# Side-chain swaps in a nanobody against a Steroidobacteraceae stress responsive protein

The starting design was a nanobody modelled against a stress responsive protein from Steroidobacteraceae, or possibly one domain of it. Every structure and binding outcome here was computed, not measured.

Target: MVKHLVMWRLRAAENGERAEQLASIARAIEAMRNGIHGLQRVELGRDQSQVSDSADLVLYCEFDSWAALQAYETHPLHEQLKRLIGPLRVERRVVDYETGMTLDA

Starting nanobody: DVQLVESGGGLVQPGGSLRLSCAASGDTISKYFMGWYRQAPGKQRELVATIMSSGWEIYADSVKGRFTISRDNAKNTVYLQMNSLRPEDTAVYYCNADRPGPDGRNYEYWGQGTLVTVSS

A model of the two together, with the target as the first chain:
Amino acid sequence: MVKHLVMWRLRAAENGERAEQLASIARAIEAMRNGIHGLQRVELGRDQSQVSDSADLVLYCEFDSWAALQAYETHPLHEQLKRLIGPLRVERRVVDYETGMTLDA
Amino acid sequence: DVQLVESGGGLVQPGGSLRLSCAASGDTISKYFMGWYRQAPGKQRELVATIMSSGWEIYADSVKGRFTISRDNAKNTVYLQMNSLRPEDTAVYYCNADRPGPDGRNYEYWGQGTLVTVSS
């Protein structure tokens, strides 16, 4: 299982824009969840803590394998998400890792 | 196919409240982004509120703090509670169910609309 976490900080929204922008992003992510083979879990989160180091959004994904994550990077549905969020973001941070830490008692 | 039937519209005085209902049939709404849109005369249809399949609620700035979207999956129904109504809220309100498909096909459905008039 490979986990892919992306955090975005977004530029300030103009009047009336943010609700439509978030709805479009959420629809694109739901399309990926329904249409990308090897993508097992998808969660979109909105920051609620609003501390000085907060990002605005987090995308959490679980993939079957590193190969599935690699295929995702060029998938047309992922490209659609990139086209929507690219103009909106001012910062992007990514962590990719394999679930495998075992704590033996 | 999903069929959506709105109800609860009507004439109300400024400052009043209404509760809109959207009863769905043909599929379970828990799979869908459920939303309310409105269209005033001479204006484009605009998003009012949506509730995502994840439970995330999104509101237009013009209604935030006054309107609340909710859903009852057992009744297959979505609600819009509208408080502190203003004349500028006058519009036809449409229920929407939306689920993008894996092949780029949209599974999108609209109700026929319910009229809300806010006037003295």

Residues are numbered sequentially along each chain, not by an antibody scheme. The nanobody lay along a helical stretch of the target. Its framework L47 and CDR2 I58 covered target A19, with I58 also against L22 and A23, while W56 in CDR2 reached strand residues L44 and R46. F33 in CDR1 rested on target A26, R27 and E30. In CDR3, D98 formed a salt bridge with target R27, and P100 and P102 met N34.

## Trial 1: D98N

Once D98N was made, the binder was predicted to grip the target about as tightly as the starting design. Neutral asparagine traded the salt bridge for packing against target R27, and backbone hydrogen bonds to target E20 and N34 disappeared. The charge seemed dispensable, but the starting design remained the running best.

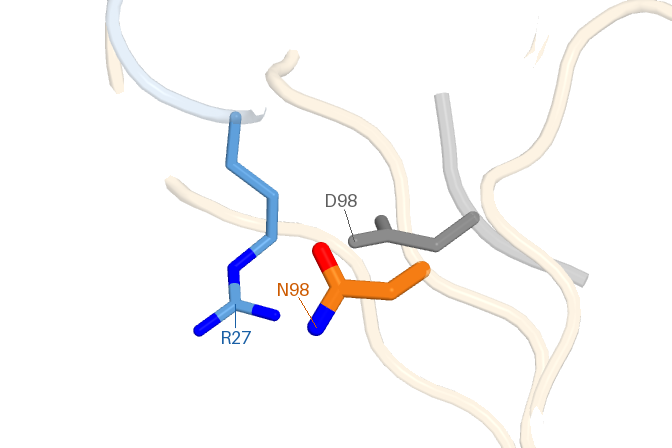
D98N beside target R27, with the old side chain gray, the new one orange and target residues blue. Here and below, any dashes link polar atoms that lie close in one sampled model; the discussion ignores those that don't recur across predictions.

## Trial 2: P102T

Following P102T, the target was expected to be bound about as well as before. Threonine kept proline's contact with target N34 and added G35, while binder L47 lost its backbone hydrogen bond to E20. The swap was not kept.

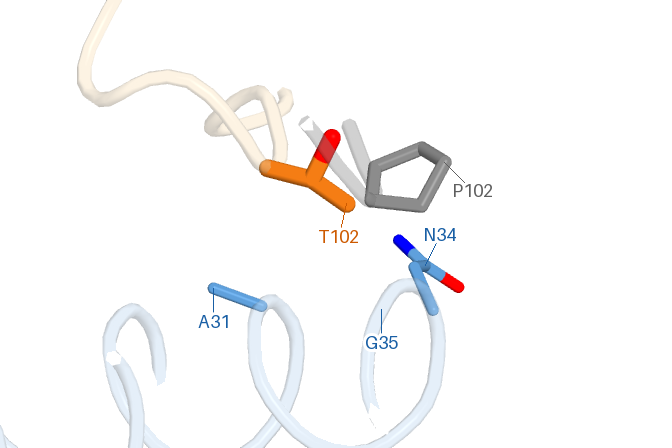
P102T with target A31, N34 and G35.

## Trial 3: E108D

With E108D in the sequence, predicted affinity was essentially unchanged. Neither acid at this CDR3 position touched the target steadily, which probably explains why shortening it mattered little. The running best stayed.

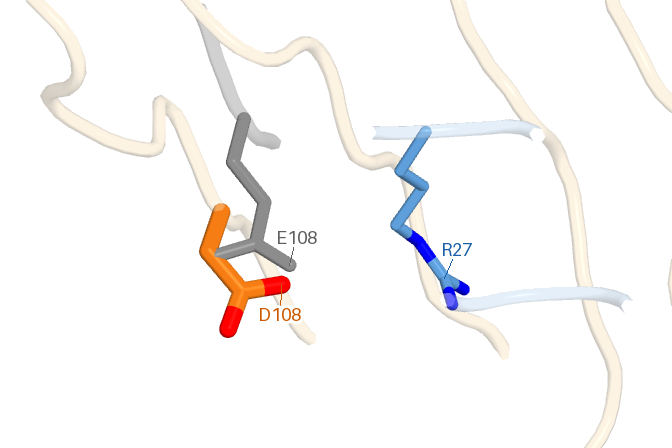
E108D with target R27.

## Trial 4: I58G

Versus the running best, the I58G variant was predicted to be a far weaker binder. Isoleucine had covered target A19, L22 and A23, and with glycine no reliable binding arrangement emerged. Removing the side chain probably uncovered this hydrophobic patch and may have loosened CDR2. I58 stayed.

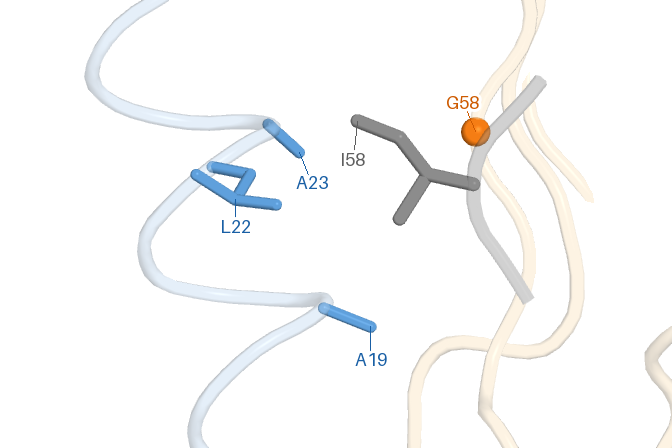
I58G with target A19, L22 and A23.

## Trial 5: G101L+P102G

As far as predicted binding went, G101L+P102G was beneficial. Like the glycine before it, L101 only grazed target A31 and N34. G102 exchanged proline's packing on N34 for faint contacts with A31, N34, G35 and L77. These contacts do not explain the gain, and neither swap can claim it alone. Both entered the running best.

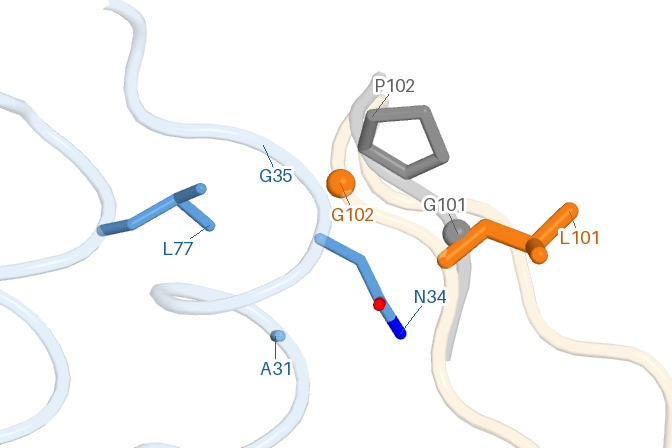
G101L+P102G with target A31, N34, G35 and L77.

## Trial 6: G102T

Carrying G102T, the binder was predicted to be weaker than the running best. Threonine brushed only target G35 and L77, and binder P100 lost its backbone hydrogen bond to N34, although S53 gained bonds to E30 and R33. Threonine had been tolerated here next to G101, so the loop may have needed glycine's flexibility only once L101 was present. G102 stayed.

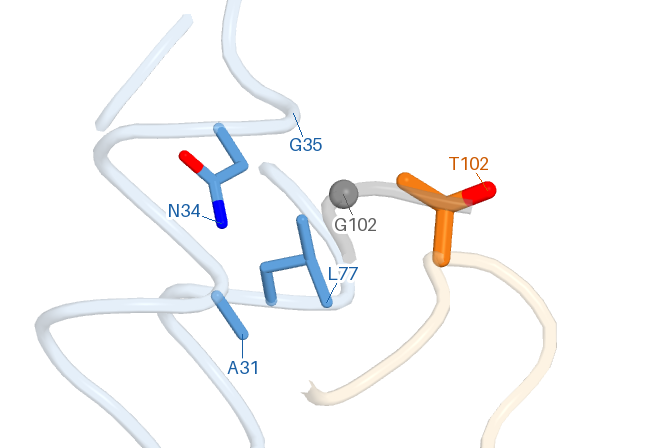
G102T with target A31, N34, G35 and L77.

## Trial 7: S53N

Once S53N was made, the modelled binder gripped the target more tightly than the running best. Serine in CDR2 had only skimmed target E30, whereas asparagine hydrogen-bonded to it. The longer side chain probably brought a donor within easy reach of the carboxylate. N53 was carried forward.

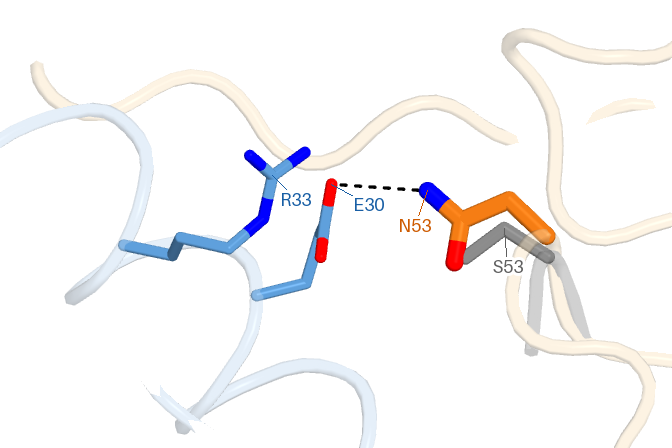
S53N with target E30 and R33.

## Trial 8: F33L

Following F33L, the target was predicted to be bound less well. Leucine still met target R27 and E30 but no longer A26, and binder I58 lost contact with A23. New contacts with target L44 and L57 evidently did not compensate. The broad aromatic ring probably covered the helix better, and F33 stayed.

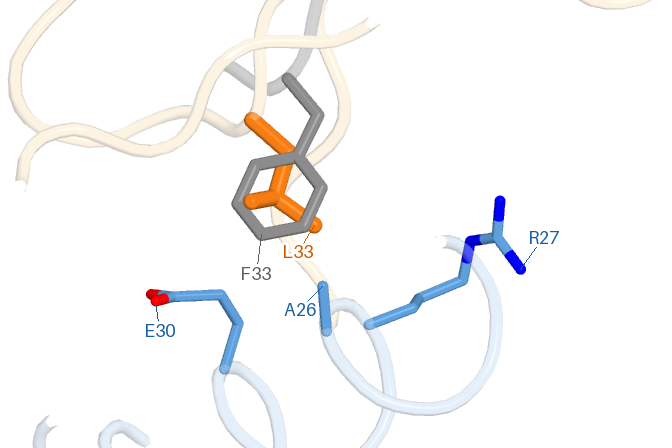
F33L with target A26, R27 and E30.

## Trial 9: W56F+N106L

With W56F+N106L in the sequence, computed affinity was higher. Phenylalanine retained tryptophan's contacts with target L44 and R46 but gave up L22. Position 106 in CDR3 had no lasting target contact with either side chain. The smaller ring may have sat more comfortably on the strand, but the swaps were not tested separately. Both joined the running best.

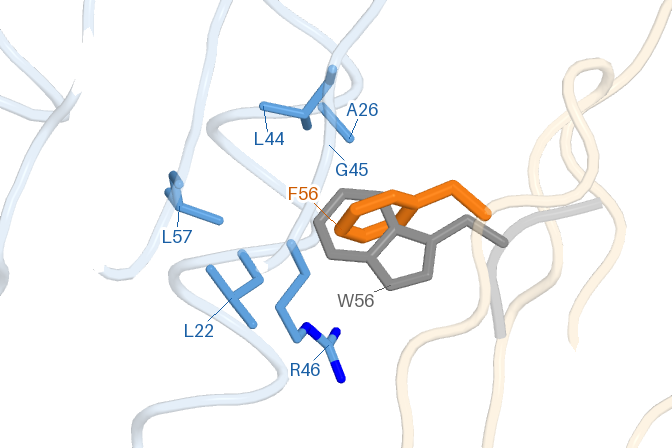
W56F with target L22, A26, L44, G45, R46 and L57.

## Trial 10: D98Q

Versus the running best, the D98Q variant was predicted to bind far more weakly. Glutamine replaced the salt bridge to target R27 with a hydrogen bond and packing, and the nanobody shifted. Binder M52 picked up target R27 and E30, while F33 lost A26, N53 lost its bond to E30, and P100 left R27. This rearrangement probably caused the drop, and D98 stayed.

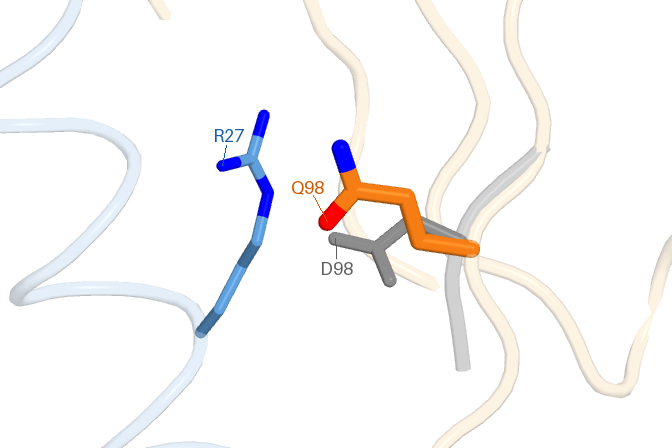
D98Q with target R27, the old binder laid onto the new pose.

## Trial 11: M52T

For predicted binding, M52T was beneficial. Methionine in CDR2 had lain against target A26, which threonine hardly reached. Reduced contact does not itself explain the gain, though a shorter, less flexible side chain may have let its neighbors settle better. T52 was carried forward.

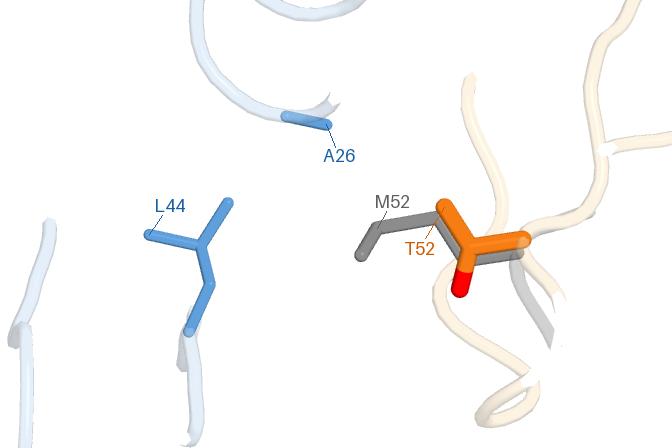
M52T with target A26 and L44.

## Trial 12: N53Y+G102A

Carrying N53Y+G102A, the binder was expected to be far weaker than the running best. Tyrosine lay against target E30 and R33 and hydrogen-bonded to R33, but asparagine's bond to E30 was gone. A102, like glycine, touched the target only lightly, and binder L101 lost the packing on N34 it had by then acquired. The missing bond, a stiffer loop or both could have been responsible. Neither swap was kept.

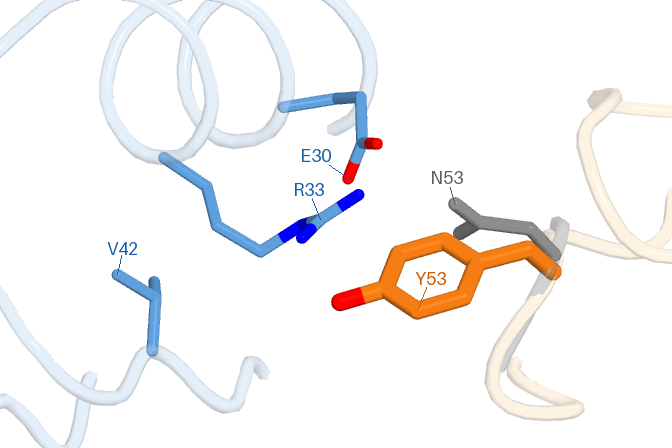
N53Y with target E30, R33 and V42.

## Trial 13: T52V

Once T52V was made, the predicted grip was looser than that of the running best. Valine is close to threonine in shape and grazed target A26 just as lightly, which suggests that the hydroxyl mattered. Binder K64 also came near target R46, an unfavorable pairing of positive charges. T52 stayed.

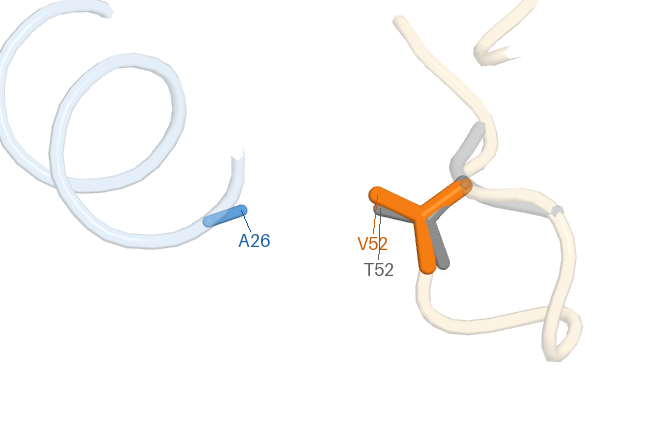
T52V with target A26.

## Trial 14: L101V

Following L101V, the target was bound less well in the prediction. Leucine had rested against target N34, while valine only brushed A31, N34 and G35. Shorter reach, or branching close to the backbone, may have suited this loop poorly. L101 stayed.

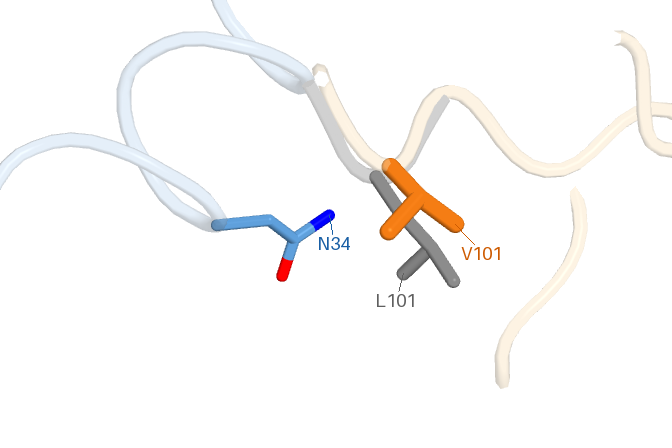
L101V with target N34.

## Trial 15: D98S

With D98S in the sequence, expected affinity was about the same. Serine lost the salt bridge to target R27 and made no steady contact of its own, and binder L101 came away from N34. As with asparagine, the charge appeared unnecessary. The running best stayed.

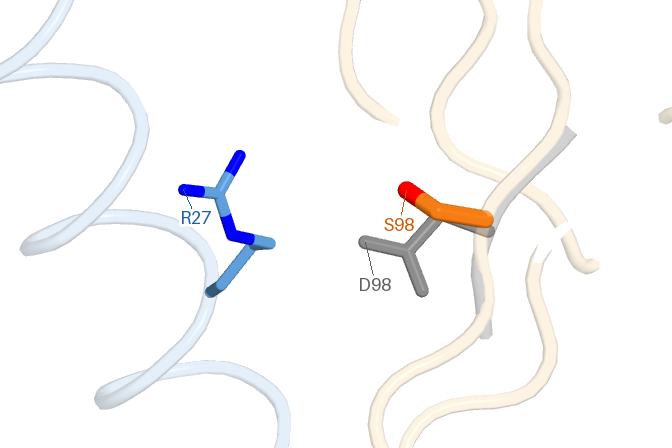
D98S with target R27.

## Trial 16: D98Q

Versus the running best, the D98Q variant was now predicted to be the stronger binder. Glutamine replaced the salt bridge with a hydrogen bond to target R27, and binder L106 gained packing on R27, although L101 left N34. The only sequence difference from trial 10 was M52T, so the smaller residue at 52 may have let glutamine fit without displacing the nanobody. Q98 was kept.

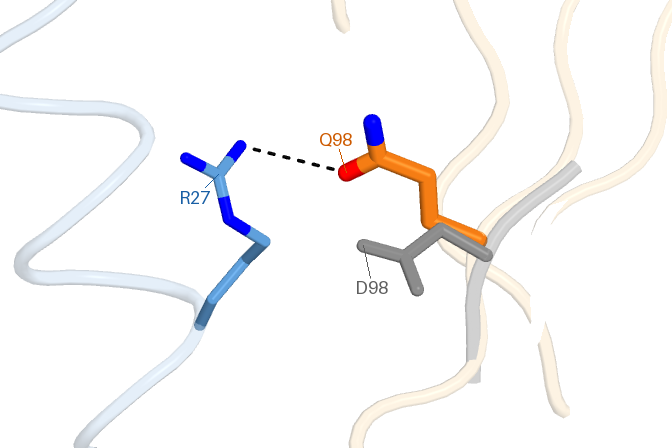
D98Q with target R27.

## The resulting design

The best design overall carried M52T, S53N, W56F, D98Q, G101L, P102G and N106L. It was predicted to bind far better than the starting design, with a confidently modelled interface.

Final nanobody: DVQLVESGGGLVQPGGSLRLSCAASGDTISKYFMGWYRQAPGKQRELVATITNSGFEIYADSVKGRFTISRDNAKNTVYLQMNSLRPEDTAVYYCNAQRPLGDGRLYEYWGQGTLVTVSS

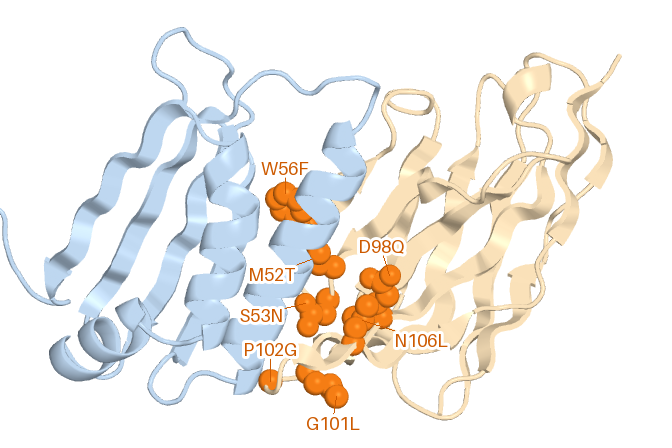
The final complex, with the target pale blue, the binder pale orange and the changed side chains as orange spheres.

## What this target wants

The predictions favored hydrophobic cover along the target helix: binder I58 over A19, L22 and A23, and an aromatic ring at 33 over A26, R27 and E30. Binder L47 on A19 and E20, and P100 on R27, E30 and A31, extended that cover, though neither was varied. F56 lay on the target strand from L44 to R46, but its benefit was never separated from that of L106.

At polar sites, the predictions favored neutral hydrogen-bonding side chains: asparagine at 53 for target E30, and glutamine at 98 for R27, provided 52 was threonine. They also favored leucine at 101 with glycine at 102.

The predictions argued against stripping the side chain from 58, shrinking 33 to leucine, valine at 52 or 101, threonine at 102 beside L101, N53Y together with G102A, and Q98 alongside M52.